User: How does a nanobody grip a surface where oily patches lie among acidic and basic side chains? The target is a DUF559 domain-containing protein from Pseudomonadota.

Target: MPTWNPRNTKRARKLRNTATPAEQRLWQHLSRSQPGAKFSRQMPVGPWYADFLCRELKLVIELDGFSHDVQPDRDERRDADLRELGYHVLHFTNADVMNNTEGVVIAIQRKIADLRGLK

Starting nanobody: QVQLVETGGGLVQPGGSLRLSCTASGFTFSNYAMNWVRQAPGKGLEWLSGIHGYGAITYYVDSVKGRFTISRDNAKNTLYLQMNSLQPDDTAVYFCARPRGFSPGSIDGLGYWGQGTQVTVSS

Predicted starting complex, target first:
């Protein structure tokens, strides 16, 4: 597959127009570089879409859908693909975002610090 | 190969405290949520607590909220469970477990387990 694809761009625009409540809630805290790094929403990375991407740190934030239906083999392959492309991946559930937004933001800030070599 | 090794179990009087440790190797510890599960004599597995890879989000079953505290030290690849106000019903083998994926999991999603450590609460 090509690393860039016009269909991926159109699909990314469509996904942004249908953002979930959890995606909207977390974006309120990630936009305008609030956590100390710049994020973009619904960005293509290889054959996958990143819910949020920090290009500087190659950090992907993934909001997992409804967690009752666990699909660990697919999740492992998705993460392996992203990591093979050099990305770091951090996962949260939609429930984490909606019920503990502060904890999610703190975890993201800790990951950013870790990637920058800060303690 | 993923390895999880629990320590810190033992015999304790009712009302006492124990701290369990789980040392992890064979994977990038901070990438994974970690979990504590127990199995009381003659009972099934009971999920107790989980913690996100960067430690800011924790989960507890209602029966242990306020008594047990999960924590992790990613620099030491170690997961902890501080258990306070222990009662005879807390007697069990306690397991450290990692999900196959990255989300904190139900028991069905926990693919890697330690050997367990026995906790006995008895006067």
């Amino acid at each position: 597959m090509p690393t860039w694809n016009p269909r991926n761009t159109k699909r990314a625009r469509k996904l942004r127009n249908t953002a979930t409540p959890a995606e909207q809630r977390l974006w309120q805290h990630l936009s305008r570089s609030q956590p100390g790094a710049k994020f973009s929403r619904q960005m293509p990375v290889g054959p996958w879409y990143a819910d949020f991407l920090c290009r500087e740190l190659k950090l992907v934030i993934e909001l997992d859908g409804f967690s009752h239906d666990v699909q660990p083999d697919r999740d492992e392959r998705r993460d392996a693909d992203l990591r093979e492309l050099g990305y770091h991946v951090l996962h949260f559930t939609n429930a984490d975002v909606m019920n503990n937004t502060e904890g999610v933001v703190i975890a993201i800030q800790r990951k950013i610090a870790d990637l920058r070599g800060l303690k | 190969q993923v390895q999880l090794v629990e320590t810190g179990g033992g015999l304790v009087q009712p009302g006492g405290s124990l701290r369990l440790s789980c040392t992890a190797s064979g994977f990038t510890f901070s990438n994974y949520a970690m979990n504590w599960v127990r199995q009381a004599p003659g009972k099934g597995l009971e999920w107790l607590s989980g913690i996100h890879g960067y430690g800011a989000i924790t989960y507890y079953v209602d029966s242990v909220k306020g008594r047990f505290t999960i924590s992790r030290d990613n620099a030491k690849n170690t997961l902890y469970l501080q258990m306070n106000s222990l009662q005879p019903d807390d007697t069990a083998v306690y397991f450290c477990a990692r999900p196959r994926g990255f989300s904190p999991g139900s028991i069905d999603g926990l693919g890697y387990w330690g050997q367990g450590t026995q906790v006995t609460v008895s006067s």

Reply: It has to cover those patches without burying unpaired charges. Every structure and binding outcome here comes from computation, not experiment. Numbering runs sequentially along each chain, without an antibody scheme. Mutations are always in the binder.

User: Binder His52 in CDR2 rests against target Leu90 and Phe92 and hydrogen-bonds to the His91 backbone. Binder Phe102 in CDR3 meets target Asp79, Arg83 and His91. Evaluate p.His52Tyr with p.Phe102Tyr: better, worse or equivalent?

Reply: A far worse predicted binder, with no reliable pose. Either larger side chain may crowd the site, so the start remains the current lead.

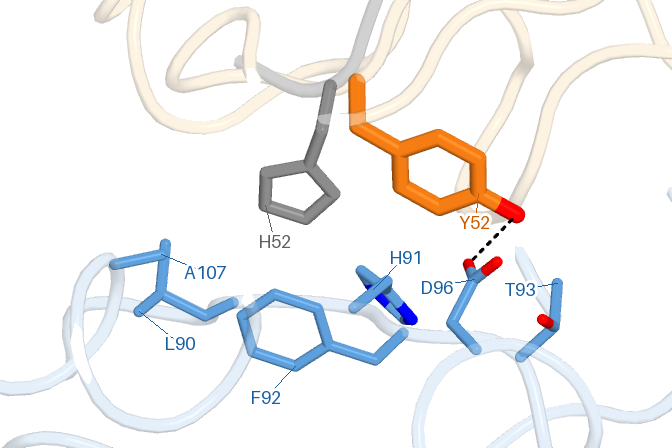
Binder p.His52Tyr, old side chain gray and new orange, with target Leu90, His91 and Phe92 in blue. Throughout, dashed lines are the polar contacts of just the one model drawn; the description keeps to bonds found in a majority of the models.

User: Is combining p.Gly53Asp, p.Tyr59Lys and p.Arg100His bad news? Gly53 has no steady partner, Tyr59 hydrogen-bonds to target Asp96, and Arg100 leans on target Pro72.

Reply: Yes, predicted binding suffers badly. No dependable structure shows why.

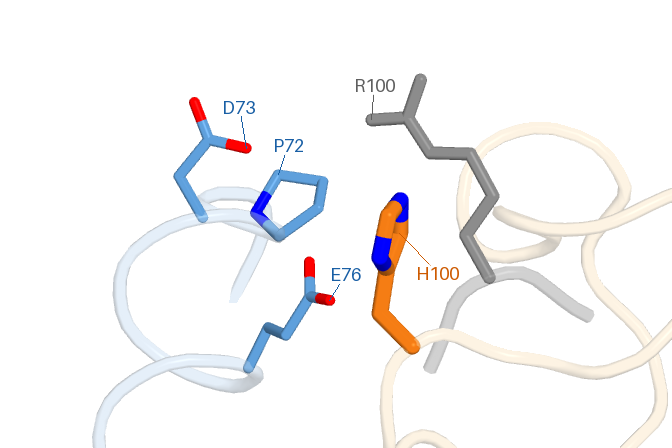
Binder p.Arg100His with target Pro72, Asp73 and Glu76.

User: How do p.Tyr59Lys and p.Arg100His change binding alongside p.Ala33Ser instead? Ala33 in CDR1 has no stable contact.

Reply: They boost predicted binding, making this the current lead. Lys59 forms a salt bridge with target Asp96, plausibly the gain, though no mutation is isolated. Ser33 stays unengaged, His100 grazes target Pro72 and Glu76, and binder His52 loses its packing against target Leu90.

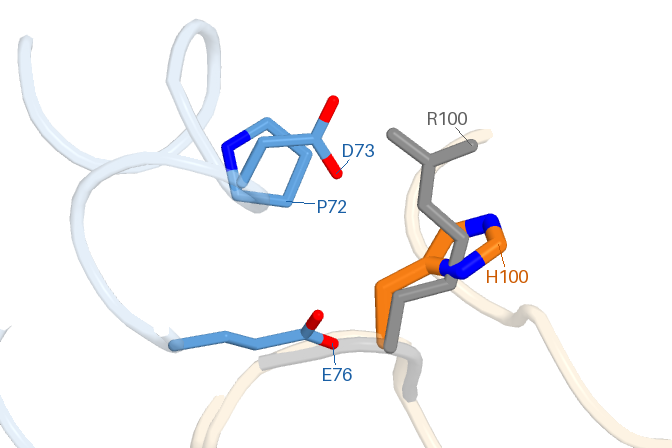
Binder p.Arg100His beside target Pro72, Asp73 and Glu76.

User: Binder Tyr54 lies against target Leu90, Ala107, Arg110, Lys111 and Asp114, hydrogen-bonding to the last three. Binder Asn31 and Gly55 brush target Arg83 and Arg110, respectively. Is the design worse after p.Asn31Asp, p.Tyr54Thr and p.Gly55Lys?

Reply: Yes, it is predicted to bind far worse and cannot be placed confidently. Threonine probably cannot span the ring's footprint, though the other mutations may contribute.

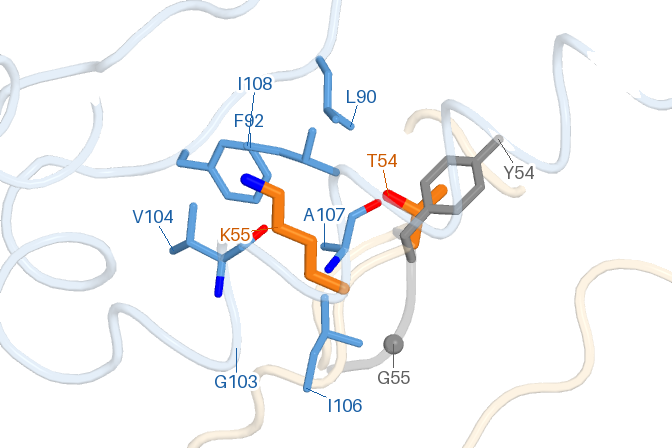
Binder p.Tyr54Thr and p.Gly55Lys laid onto the earlier pose, with target Leu90, Ile106 and Ala107.

User: Does p.Gly53Asp with p.Gly105His reduce affinity? Gly53 lacks a steady contact, and Gly105 skims target Asp69.

Reply: No, this step raises predicted affinity and becomes the current lead. Asp53 packs against target Leu90, while His105 has no lasting partner. Asp53 also appears in the far worse second step, without binder Ser33 and His105, so context seems to matter in a way the contacts don't explain.

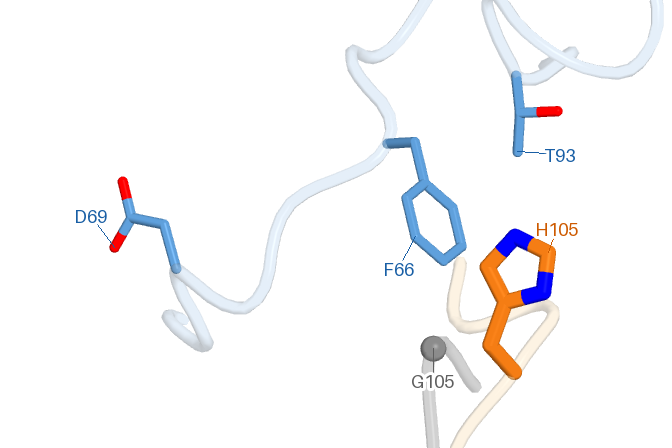
Binder p.Gly105His with target Phe66, Asp69 and Thr93.

User: Evaluate p.Gly55Trp with p.Ile57Thr. Gly55 grazes target Arg110, and Ile57 nestles against target Phe92, Asp96, Gly103 and Val104.

Reply: A far worse predicted binder, with uncertain placement. Threonine may be too small and polar for that mostly oily patch, or tryptophan may distort the loop.

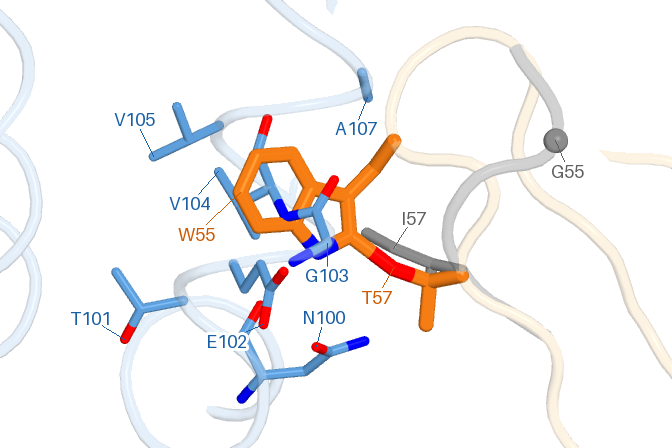
Binder p.Ile57Thr and p.Gly55Trp laid onto the earlier pose, with target Gly103, Val104 and Ala107.

User: Are p.Tyr54Phe, p.His100Arg and p.His105Gly bad news? Tyr54 hydrogen-bonds to target Lys111 and Asp114, His100 now rests on target Pro72 and Glu76, and His105 is unengaged.

Reply: Yes, modelled binding suffers greatly, and no clear pose emerges. Losing the tyrosine hydroxyl could matter, but so could either reversion.

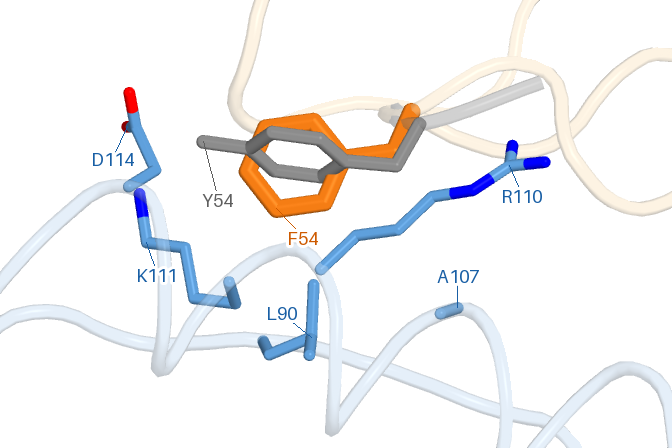
Binder p.Tyr54Phe with target Arg110, Lys111 and Asp114.

User: How do p.Ile57Arg and p.Tyr112Asp change binding? Ile57 covers the patch around target Phe92, and Tyr112 lightly meets target Glu76.

Reply: They erode predicted binding severely, leaving no trustworthy pose. Arginine may bury a charge, and aspartate may repel target Glu76.

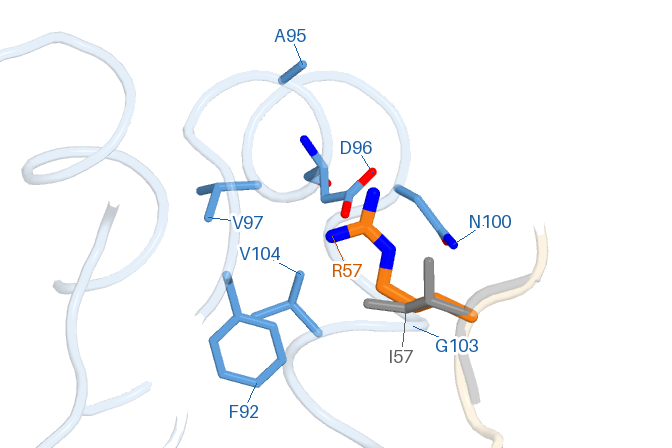
Binder p.Ile57Arg laid onto the earlier pose, with target Phe92, Asp96 and Val104.

User: Is the design worse after p.Asn31Glu and p.Arg98Lys? Asn31 brushes target Arg83 and Lys111, while Arg98 forms a salt bridge with target Glu76.

Reply: No, it is predicted to bind about the same, so the current lead stays. Lys98 loses that bridge, but Glu31 gains one with target Arg83. Binder Tyr32 and Tyr112 add hydrogen bonds to target Arg83 and Glu76, respectively. The gains and loss may cancel.

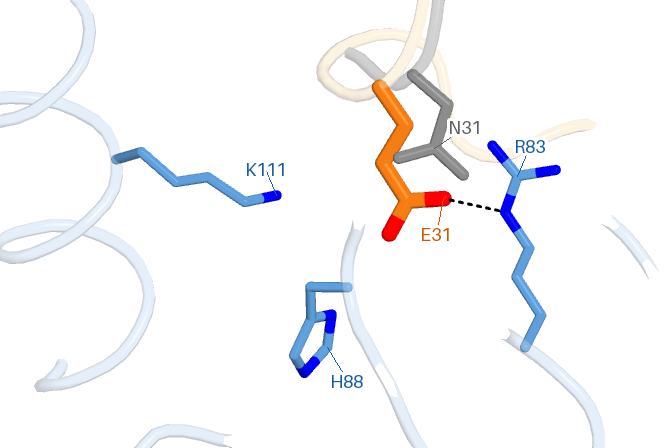
Binder p.Asn31Glu with target Arg83, His88 and Lys111.

User: Do p.Asn31Ser and p.Gly55Ala reduce affinity? Asn31 only skims target Arg83 and Lys111, as Gly55 does target Arg110.

Reply: Yes, predicted affinity falls sharply, without a convincing pose. Such faint contacts don't explain it. Perhaps the loop needs a backbone shape that glycine adopts most easily.

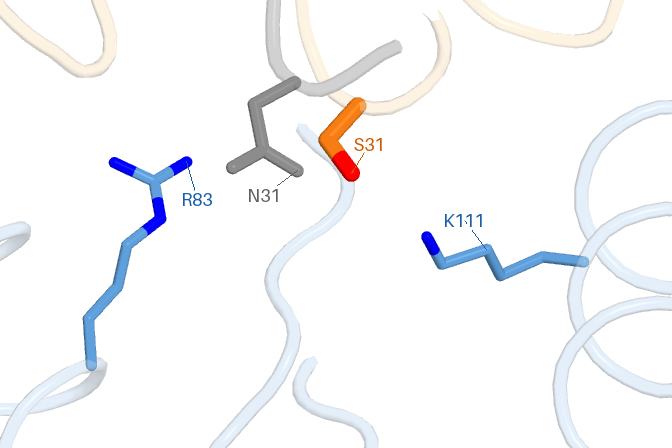
Binder p.Asn31Ser with target Arg83 and Lys111.

User: Evaluate p.Tyr32Phe with p.Ile57Leu. Tyr32 grazes target Arg83, and Ile57 fits against target Phe92 and Val104.

Reply: A far worse predicted binder, with no settled placement. Both mutations are conservative, so isoleucine's branching or the tyrosine hydroxyl may matter.

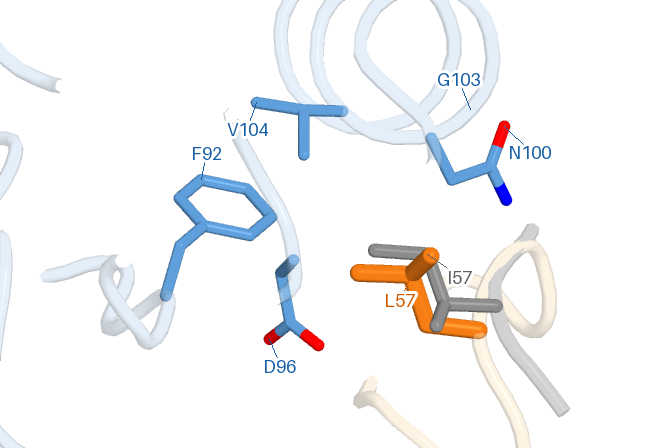
Binder p.Ile57Leu with target Phe92, Gly103 and Val104.

User: How do p.Tyr54Glu, p.Ala56Ile and p.Ile57Leu change binding? Ala56 sits against target Gly103, Ile106 and Ala107, and its two neighbors meet the same helix.

Reply: They erode modelled binding heavily, and the pose is unresolved. Glutamate likely gives up ring packing and repels target Asp114, while Ile56 may crowd the helix.

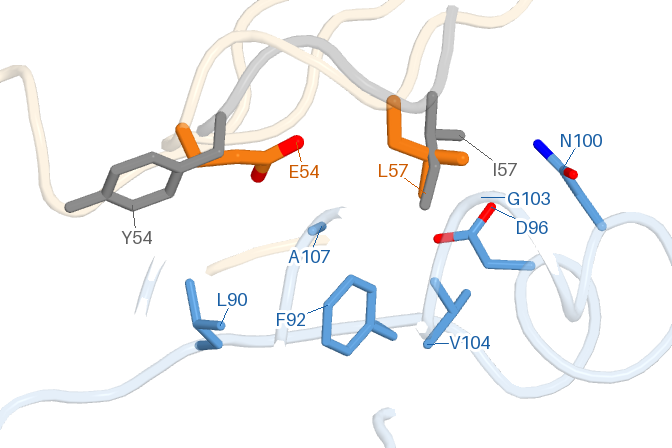
Binder p.Ile57Leu and p.Tyr54Glu with target Leu90, Phe92 and Ala107.

User: Is the design worse after p.Asn31Tyr, p.His52Asn and p.Lys59Arg? Asn31 brushes target Arg83 and Lys111, His52 holds the target strand around His91, and Lys59 pairs with target Asp96.

Reply: Yes, it is predicted to bind far worse, with no reliable arrangement. Arginine keeps the charge, so losing the histidine ring is one plausible cause.

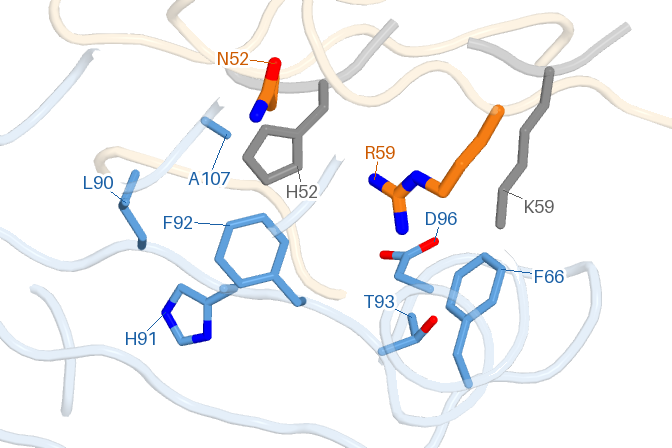
Binder p.Lys59Arg and p.His52Asn with target His91, Phe92 and Asp96.

User: Do p.Asn31Met and p.Tyr112Arg reduce affinity? Asn31 has glancing contact with target Arg83 and Lys111, and Tyr112 with target Glu76.

Reply: Yes, computed affinity drops steeply, and placement is uncertain. These marginal contacts offer no explanation.

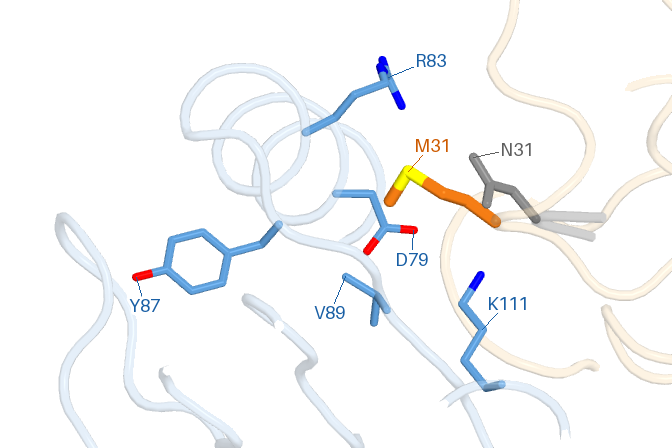
Binder p.Asn31Met with target Asp79, Arg83 and Lys111.

User: Classify p.His52Met with p.Tyr54Asp: enhancing, neutral or detrimental? His52 bonds to the target His91 backbone, and Tyr54 to target Lys111 and Asp114.

Reply: Strongly detrimental in the prediction, with no credible pose. Methionine probably cannot replace that hydrogen bond, and aspartate lacks tyrosine's reach.

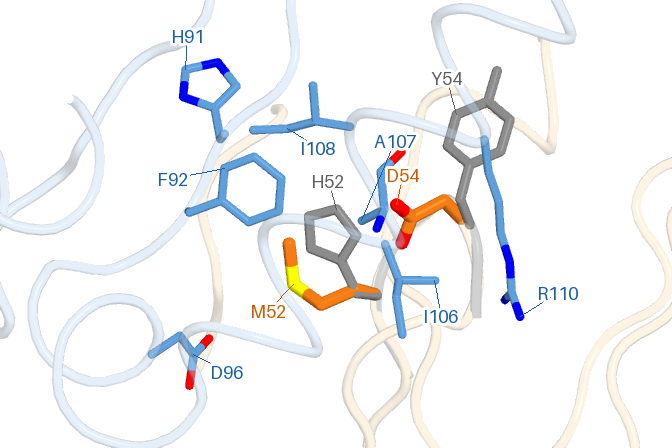
Binder p.Tyr54Asp and p.His52Met laid onto the earlier pose, with target His91, Phe92 and Arg110.

User: Is p.Tyr54Trp with p.His105Ile bad news? Tyr54 reaches both target Leu90 and the adjacent helix, while His105 has no steady partner.

Reply: Yes, predicted binding suffers greatly. Trp54 keeps the backbone hydrogen bond to target Arg110 and packs against Arg110, Lys111 and Asp114. However, it loses the hydrogen bonds to the latter two and contact with target Leu90 and Ala107. Ile105 is unengaged. Binder Phe102 leaves target Phe92 and Thr93, while binder Pro104 gains target His91. The larger ring, lacking a hydroxyl, may shift the whole fit.

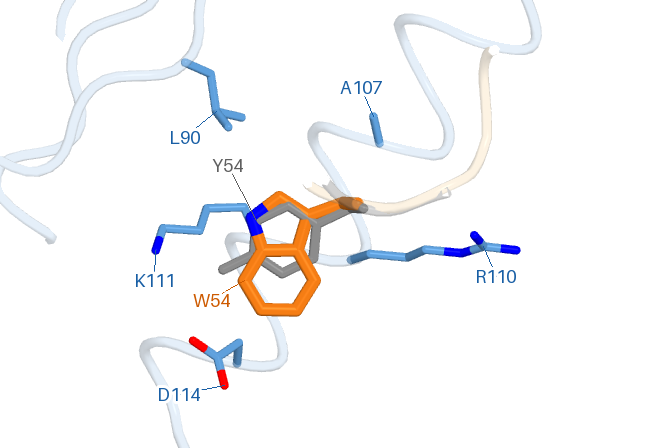
Binder p.Tyr54Trp with target Leu90, Arg110, Lys111 and Asp114.

User: How do p.Tyr54Ser and p.Ala56His change binding? Both original residues press on the target helix around Ala107.

Reply: They erode predicted binding severely, leaving no dependable pose. Serine may leave a gap, while histidine may overfill alanine's space.

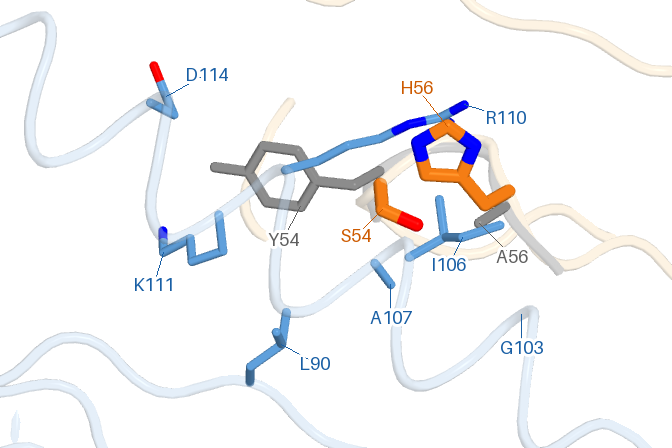
Binder p.Tyr54Ser and p.Ala56His laid onto the earlier pose, with target Gly103, Ala107 and Asp114.

User: Is the design worse after p.Ala56Trp, p.Phe102Arg and p.Pro104Leu? Ala56 abuts the target helix, Phe102 now covers target Asp64, His91, Phe92 and Thr93, and Pro104 meets target Thr93.

Reply: Yes, it is predicted to bind far worse, with no clear placement. Crowding at the helix and lost CDR3 packing could both contribute.

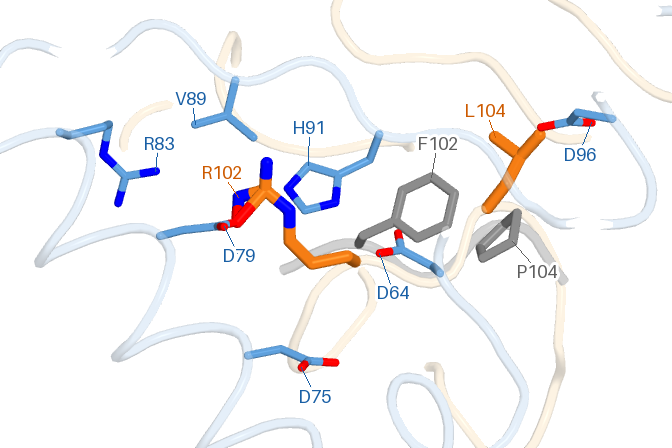
Binder p.Phe102Arg and p.Pro104Leu with target Asp64, Arg83 and His91.

User: Which design comes out best?

Reply: The fifth step's design, carrying p.Ala33Ser, p.Gly53Asp, p.Tyr59Lys, p.Arg100His and p.Gly105His. It is predicted to bind far better than the start, with moderate confidence in its interface.

Final nanobody: QVQLVETGGGLVQPGGSLRLSCTASGFTFSNYSMNWVRQAPGKGLEWLSGIHDYGAITKYVDSVKGRFTISRDNAKNTLYLQMNSLQPDDTAVYFCARPHGFSPHSIDGLGYWGQGTQVTVSS

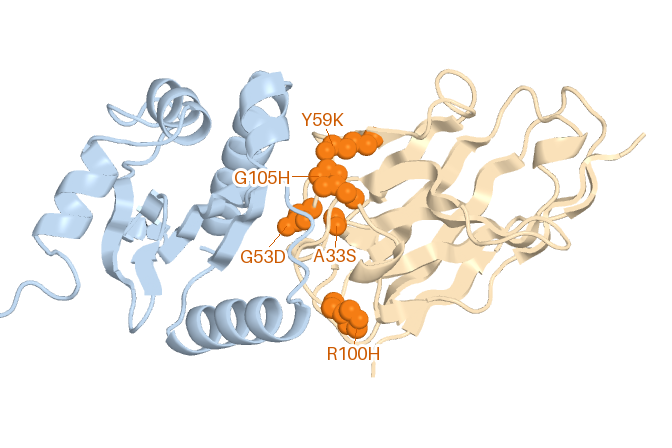
The final complex, target pale blue and binder pale orange, with side chains that differ from the start as orange spheres.

User: What does this target want from a binder?

Reply: The predictions favor a closely fitted CDR2. Binder His52 offers a ring that hydrogen-bonds to the target strand, Tyr54 an aromatic face and hydroxyl for the helix, Ala56 a small side chain, and Ile57 a branched, oily one. Binder Gly55 may preserve the loop's shape. In CDR3, Phe102 and Pro104 add ring packing around target Thr93.

Around that core, they favor positive charges facing acids: binder Lys59 with target Asp96, and binder Arg98 with target Glu76. Binder Asp53 and His100 add packing, though their value may depend on context.

Because the mutations come in groups, each preference is an inference. Still, the predictions argue against added bulk at binder positions 55 and 56, polarity or charge at 57, and replacing His52, Tyr54, Ile57 or Phe102, even with similar residues.